Mutating a nanobody against a Xanthomonadaceae lipoprotein

The target was a lipoprotein from Xanthomonadaceae, or possibly one domain of it: MGILILAFAVSACAHSTVKPLIDTRPAVNVQELEGRFRFPKCVVSVPLTQDQAIASAGSVGAPRINERQEWRELTEKIAPGDELRHVWCMPRRGRGGVDLVGLFRGKHLLAEVHTVFVD

The starting nanobody, numbered sequentially along its chain, was: EVQLVESGGGLVQPGGSLRLSCAASGSIASARILAWYRQAPGKGRELVAGINPLDGELYADSVKGRFTISRDNAKNTLYLQMNSLRPEDTAVYYCAFYGPGGGSRRLKGYWGQGTLVTVSS

Computed backbone of the complex, before any changes:
């Protein structure tokens, strides 16, 4: 009796398929996050591993974010149960914006590394 | 030099639909952020919808479920499909393109001149 072994992962091409899913019902406090950045409209990703967060930052123009000092400082703060999430905020009035990887503890943002500046 | 030209505005009755287009002179594939803003008479400019390199779509609460942002990189065009239009949607609509050119780790914003949408019976 044979066992059929199916499906190896398809090799990913070097294209922009490394995109985190947007969390449509996030457990983190988006309203508090919006208040911190002068009330932009924000979305957050699902929780990410460190490797996923690095790849996500690369996809928005911040390759090798893990080589930055602020990244090492952020990762030194990680405790069990903490989450990394990509945060994207559009200003309501058309100037500036927020794009960052955030360290969340429960509902709250504890630390962040900005990927690119929008202004 | 990037130039943006909006089109598709006009007069429409409440409940109607319009599709706005934003044609770019440069490639929109290099854009990190694409957005529609609007400015109603006597008010400040406000975000309507945005799309980022993560394909995350972001909508103002007042338009969610009625408006859809999309892009076509081959046609170098950003779209805003506006359904179930209301009088309070009356505004000049602007497209915005944020991409390289702002320096290290910075995006530069480019804006069109706008297209007028009037929703009136």
């Amino acid at each position: 009796m044979g066992i059929l072994i199916l499906a190896f992962a398809v090799s990913a091409c070097a294209h922009s398929t490394v995109k985190p899913l947007i969390d449509t019902r996030p457990a983190v406090n988006v309203q508090e996050l919006e208040g911190r950045f002068r009330f932009p409209k924000c979305v957050v990703s699902v929780p990410l591993t460190q490797d996923q967060a690095i790849a996500s930052a690369g996809s928005v123009g911040a390759p090798r974010i893990n080589e930055r000092q602020e990244w090492r400082e952020l990762t030194e703060k990680i405790a069990p149960g903490d989450e990394l999430r990509h945060v994207w905020c559009m200003p309501r009035r058309g100037r500036g914006g927020v794009d960052l990887v955030g360290l969340f503890r429960g509902k709250h943002l504890l630390a962040e590394v900005h990927t690119v500046f929008v202004d | 030099e990037v130039q943006l030209v909006e089109s598709g505005g006009g007069l429409v009755q409440p409940g109607g639909s319009l599709r706005l287009s934003c044609a770019a002179s440069g490639s929109i594939a290099s854009a990190r952020i694409l957005a529609w803003y609007r400015q109603a008479p006597g008010k400040g400019r406000e975000l309507v919808a945005g799309i980022n390199p993560l394909d995350g779509e972001l909508y103002a609460d007042s338009v969610k479920g009625r408006f859809t942002i999309s892009r076509d990189n081959a046609k170098n065009t950003l779209y805003l499909q506006m359904n179930s239009l209301r009088p309070e949607d009356t505004a000049v609509y602007y497209c915005a393109f944020y991409g390289p050119g702002g320096g290290s780790r910075r995006l530069k914003g480019y804006w069109g001149q706008g297209t007028l949408v009037t929703v009136s019976s």

All structures and mutation effects described here were inferred from computer predictions, and none was measured.

The first candidate carried Arg105Asn in the binder's CDR3. Arg105 formed a salt bridge with the target's Glu70, lay against Phe117 and the like-charged Arg68, and made a backbone hydrogen bond with Phe117. Introducing Arg105Asn lowered the predicted affinity, so the starting design remained the reference, the best design so far. Asparagine kept the backbone bond and hydrogen-bonded to Arg68, but lost the salt bridge and the packing. Those were apparently worth more than relief from a neighboring positive charge.

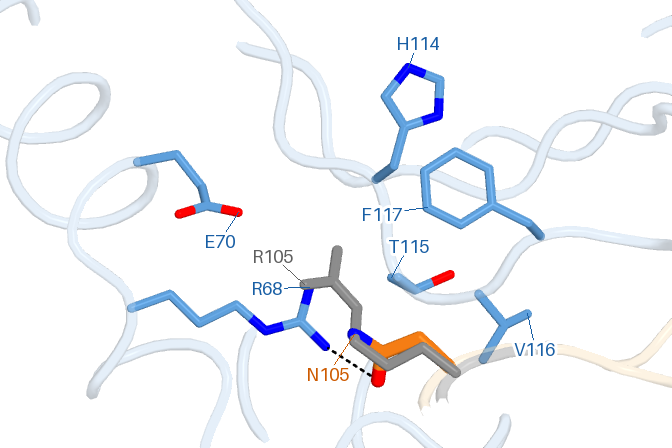
Arg105Asn, with the old side chain in gray, the new one in orange and target residues, including Arg68, Glu70 and Phe117, in blue. Here and below, any dashes link polar atoms that lie close in one sampled model; the text counts only contacts that most of the models share.

Next came Asn52Met in CDR2, where the asparagine rested on the target's Trp88. The mutation likely left complex formation about unaffected, and the reference stood. Methionine reached Met90 as well as Trp88, while the binder's Leu54 lost touch with the target's His86 and its Asp55 lost a salt bridge to Lys19. The gain and the losses may have cancelled.

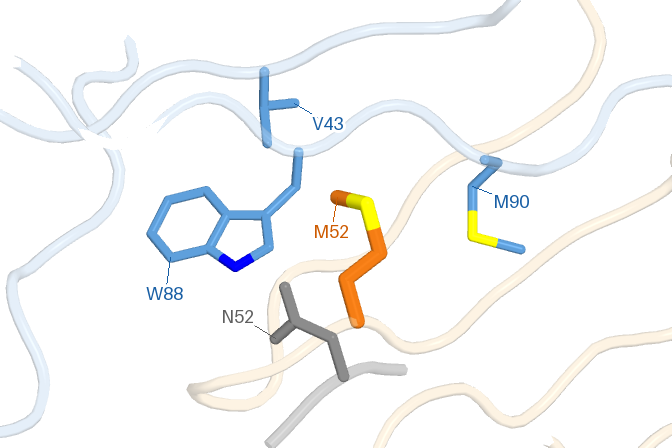
Asn52Met beside the target's Val43, Trp88 and Met90.

Gly50Met added a long side chain at a CDR2 position that only grazed the target's Trp88. Had it been adopted, the target would be expected to be held far more weakly. The variant could not be placed on the target with confidence, so its contacts offered no explanation. One possibility was that methionine took up space that Trp88 and its neighbors needed.

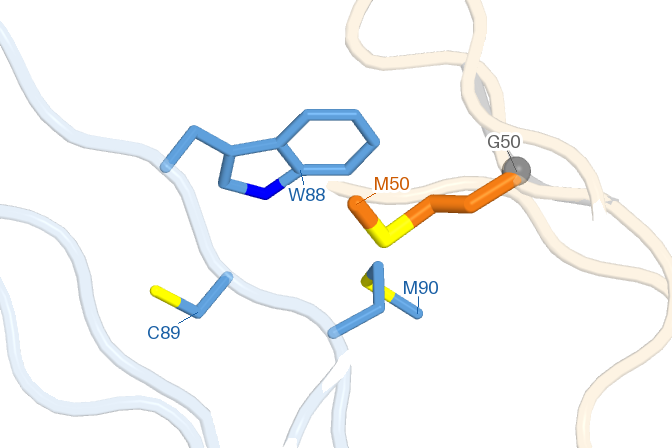
Gly50Met laid onto the earlier design's pose, with the target's Trp88, Cys89 and Met90.

Gly50Ser put a small, polar side chain on the same glycine at the edge of Trp88. This variant was predicted to bind far more weakly than the reference, and it too lacked a reliable pose. Since side chains of such different sizes both fared badly, the position probably needed either the empty space or the backbone geometry that glycine allows.

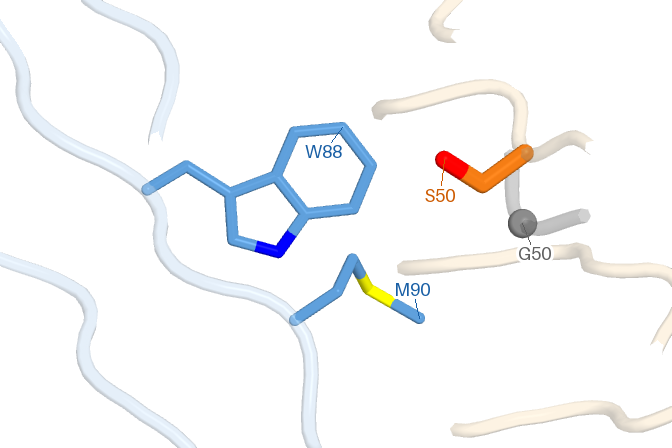
Gly50Ser near the target's Trp88 and Met90.

Leu107Val shortened a CDR3 residue that lay against the target's Val116 and shared a backbone hydrogen bond with Phe117. Against the reference, it was predicted to give a poorer binder. Valine kept those contacts and added packing on Val118 and a backbone bond with Asp119. Elsewhere, the binder's Ile33 shifted from the target's Val118 to Pro91, its Tyr37 left Met90, and its Leu47 lost a backbone bond with Arg92. Leucine's shape may have seated the binder better, although the contacts did not settle this.

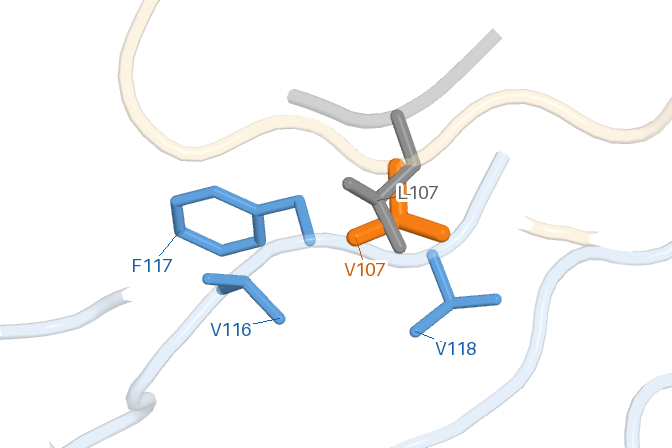
Leu107Val alongside the target's Val116, Phe117 and Val118.

Asp55Ser removed the CDR2 carboxylate that paired with the target's Lys19. In this variant, modelled recognition of the target was essentially intact, and the reference did not change. Serine found no lasting partner, suggesting that the salt bridge contributed little net benefit, as is common for charges exposed to water. The binder's Ile33, Tyr37 and Leu47 lost the same contacts as in the previous candidate, so those losses alone were unlikely to explain that result.

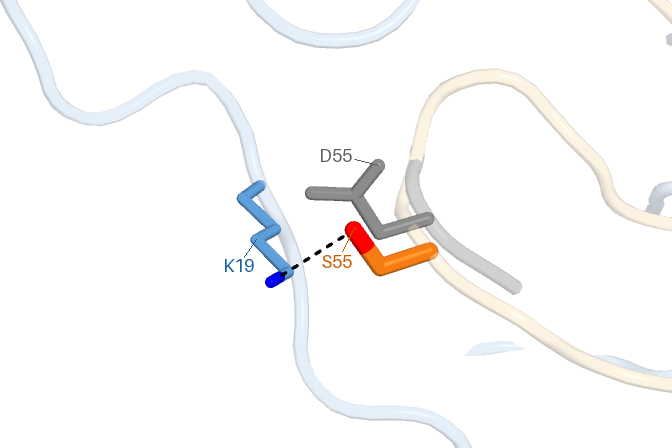
Asp55Ser and the target's Lys19.

Arg106Gln neutralized a CDR3 residue that merely brushed the target's Phe117. Introducing it reduced the computed affinity. Glutamine made only glancing contact with Phe117 and Asp119, and the binder's Arg45 gained a hydrogen bond to the backbone of the target's Arg93. These changes did not account for the decline, though a neutral amide may have been a poorer neighbor for the acidic Asp119.

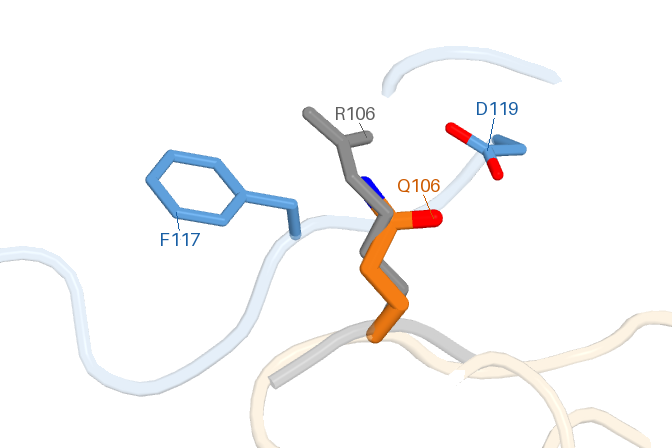
Arg106Gln near the target's Phe117 and Asp119.

Leu107Arg placed a positive charge where the binder's leucine met the target's Val116 and paired with the Phe117 backbone. The mutation likely disfavored complex formation and was set aside. No dependable pose emerged, but a guanidinium group would be costly to strip of water on such a nonpolar stretch.

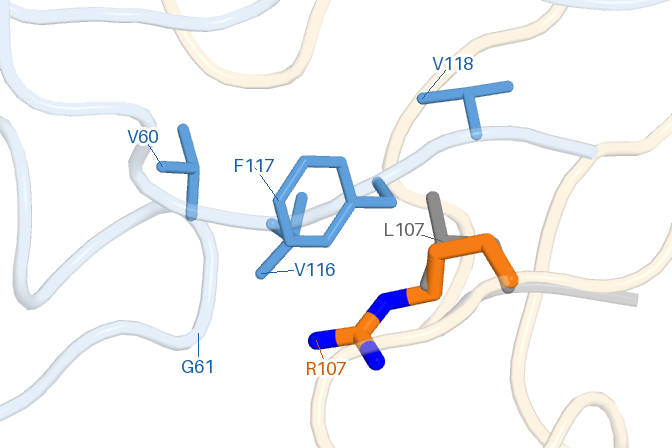
Leu107Arg among the target's Val60, Gly61, Val116, Phe117 and Val118.

Asp55Gly deleted the binder side chain that formed the salt bridge with the target's Lys19. With it adopted, the target was expected to be held more tightly, and this candidate became the reference. Glycine itself only skimmed the target's Ile22. The binder's Tyr37 gained a hydrogen bond to the backbone of Gly94, while its Leu54 and Arg105 stopped packing on Pro20 and Phe117, respectively. Because serine had shed the charge without benefit, the gain probably came from glycine's freedom to let CDR2 turn differently.

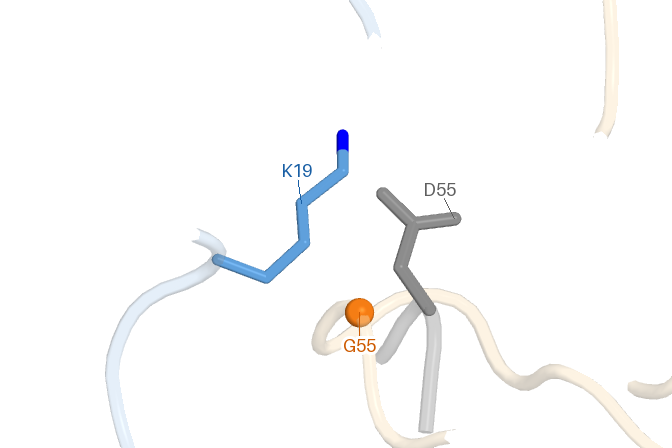
Asp55Gly and the target's Lys19.

On this new reference, Tyr59Asp replaced a CDR2 ring that lay just within reach of the target's Lys41. The variant was predicted to show weaker binding than the reference. Aspartate stayed at the fringe of Lys41 and formed no salt bridge. The binder's Arg32 gained a hydrogen bond to the backbone of the target's Val60, and its Tyr37 lost the one to Gly94. The cause was unclear, but the tyrosine may have supported the binder's own structure.

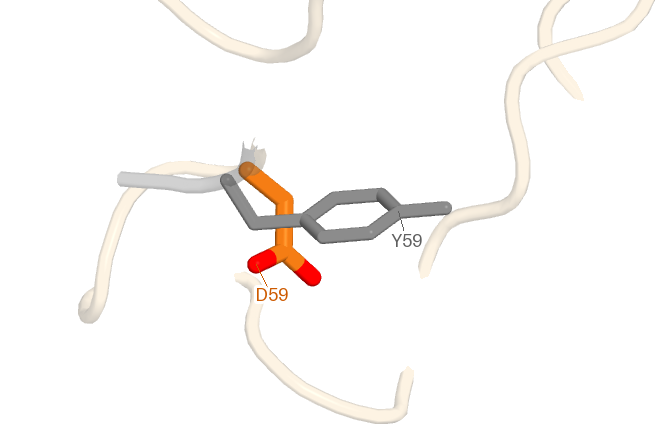
Tyr59Asp, with no target residue close enough to be drawn.

Leu54Tyr enlarged a CDR2 residue that, in this reference, touched the target's Leu21, Ser56 and His86. It was predicted to leave the binder about as good as before and was not kept. Tyrosine lay against Pro20, Val60 and His86, much as leucine had in the starting design. The site seemed to accept either kind of bulky, largely nonpolar side chain.

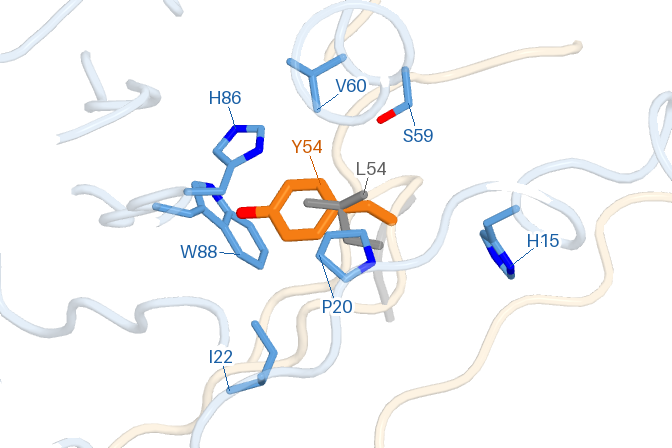
Leu54Tyr with nearby target residues, including Pro20, Val60 and His86.

Leu107Lys changed the binder leucine that now packed on the target's Val116 and Val118 and made backbone bonds with Phe117 and Asp119. Computed recognition of the target was far poorer, and no trustworthy pose was found. As with arginine, the likely problem was a charge placed against valines that could not compensate it.

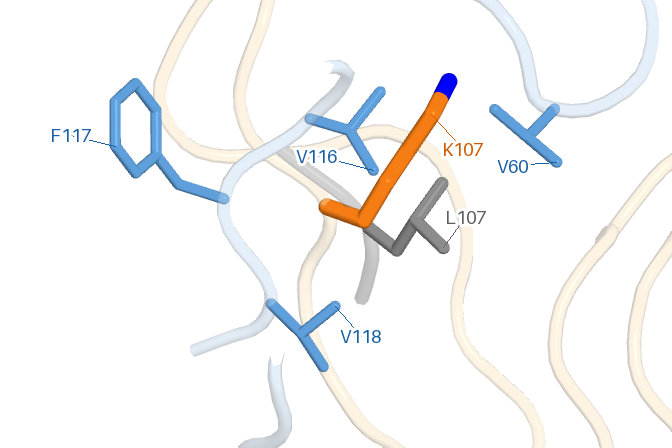
Leu107Lys near the target's Val60, Val116, Phe117 and Val118.

Leu107Gly took away that same side chain from the target's Val116 and Val118, leaving only the backbone that paired with Phe117 and Asp119. Introducing it sharply lowered the predicted affinity, again without a well-defined pose. No charge was involved, so the leucine probably mattered in its own right, covering nonpolar surface and keeping the backbone ordered for pairing.

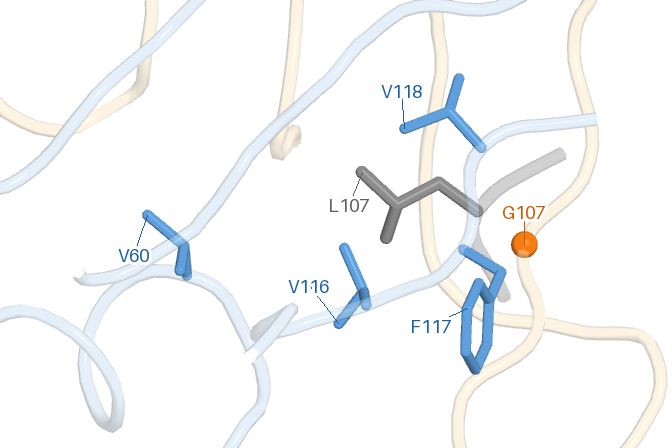
Leu107Gly near the target's Val60, Val116, Phe117 and Val118.

Gly56Val added a branched side chain at a CDR2 position in faint contact with the target's Ile22 and Trp88. The mutation likely favored complex formation, and it joined Asp55Gly in the reference. Valine nestled against Pro20, Ile22 and Trp88. The binder's Leu54 moved off His86 onto Pro20 and Ser59, and its Tyr37 gave up the bond to the target's Gly94. Filling an unoccupied hydrophobic patch was the probable benefit.

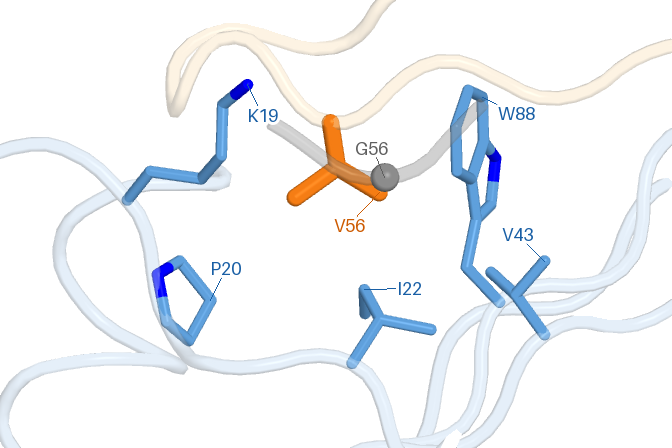
Gly56Val with nearby target residues, including Pro20, Ile22 and Trp88.

Asn52Tyr brought an aromatic ring to the binder position resting on the target's Trp88. Had it been adopted, the predicted hold on the target would have been far weaker. Tyrosine packed on Trp88 and Met90 and hydrogen-bonded to the Cys89 backbone, but the binder's Ile33 lost Trp88 and its Arg45 lost a backbone bond to Arg93. Flexible methionine had been tolerated on an earlier reference, so the rigid ring may have displaced neighbors to make its own contacts.

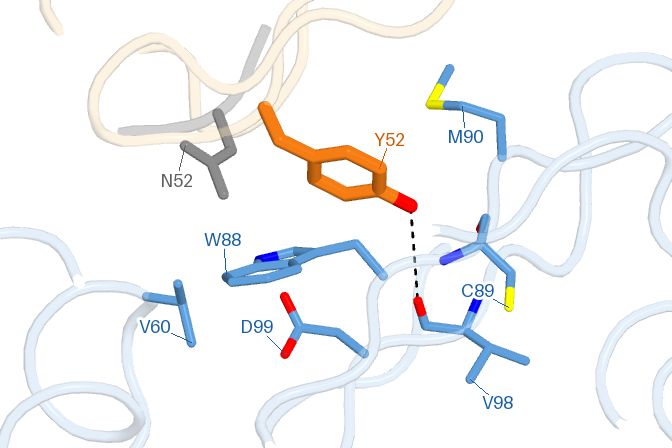
Asn52Tyr with nearby target residues, including Trp88, Cys89 and Met90.

Leu107Arg was then tested on the updated reference, whose leucine packed on the target's Val116 and made backbone bonds with Phe117 and Asp119. The variant was expected to bind far more weakly. Arginine kept the Val116 and Phe117 contacts and reached the backbone of Gly61, but the Asp119 bond disappeared, as did the bonds between the binder's Arg45 and the target's Arg93. A new hydrogen bond apparently could not pay for a charge in this nonpolar site.

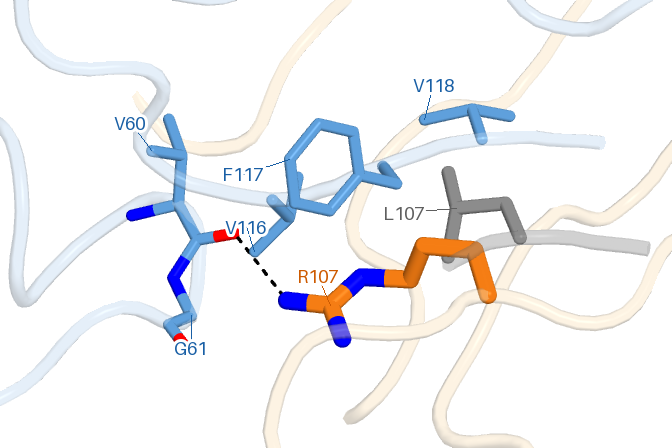
Leu107Arg among the target's Val60, Gly61, Val116, Phe117 and Val118.

Arg106His altered a binder arginine that by now formed a salt bridge with the target's Asp119. It was predicted to leave binding roughly unchanged, and the reference stayed. Histidine hydrogen-bonded to Asp119 and packed against both it and Phe117. Given the earlier glutamine result, real engagement of Asp119 seemed to matter more than a full positive charge.

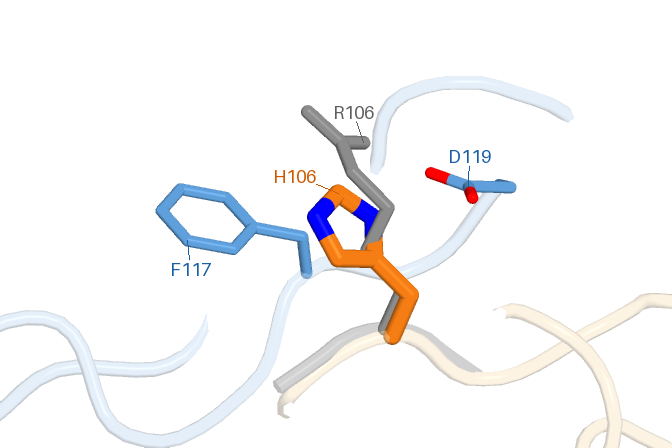
Arg106His beside the target's Phe117 and Asp119.

Leu54Lys put a charge on the CDR2 residue that lay against the target's Pro20, Ser59 and Val60. Modelled recognition of the target was far poorer. Lysine retained Pro20 and Ser59 but lost Val60. Tyrosine had been accepted here, so the likely trouble was lost nonpolar packing together with an unpaired charge not far from the target's Lys19.

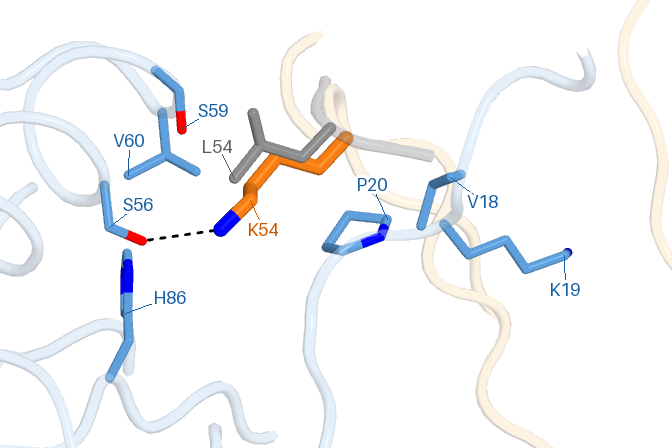
Leu54Lys with nearby target residues, including Lys19, Pro20, Ser59 and Val60.

The best design overall carried Asp55Gly and Gly56Val. It was predicted to bind far better than the starting nanobody, although its modelled interface was only moderately confident.

Its sequence was: EVQLVESGGGLVQPGGSLRLSCAASGSIASARILAWYRQAPGKGRELVAGINPLGVELYADSVKGRFTISRDNAKNTLYLQMNSLRPEDTAVYYCAFYGPGGGSRRLKGYWGQGTLVTVSS

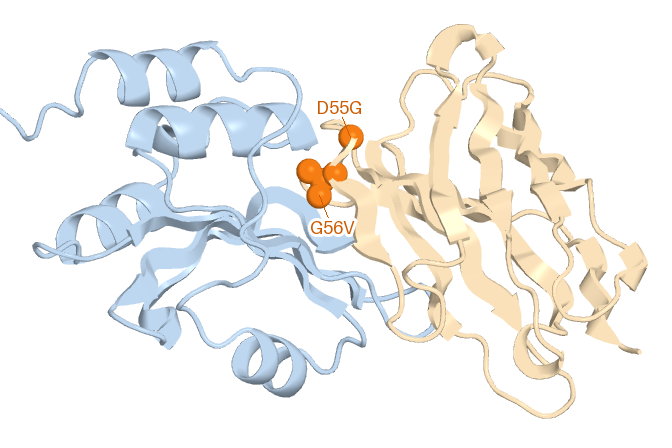
The final complex, with the target in pale blue, the binder in pale orange and the side chains that differ from the start as orange spheres.

Taken together, the predictions favored a binder that covered the target's hydrophobic patches with well-fitted side chains. In CDR2, that meant valine at 56 against Pro20, Ile22 and Trp88, leucine or tyrosine at 54 against Pro20 and Val60, glycine at 50 and 55, and a small or flexible residue at 52. In CDR3, they favored leucine at 107, its backbone paired with the target's Phe117 and Asp119, along with arginine at 105 for Glu70 and arginine or histidine at 106 for Asp119. The binder's Ile33, Tyr37, Leu47 and Leu58 surrounded the target's Met90, and its Asp61 paired with Lys41, but these positions were never varied.

The predictions argued against adding a side chain at binder position 50, a large ring at 52, a positive charge at 54 or 107, a smaller residue at 107, aspartate at 59, and neutral amides at 105 or 106. They favored a new contact when it filled vacant nonpolar space, whereas extra contacts alone were no assurance of a better design.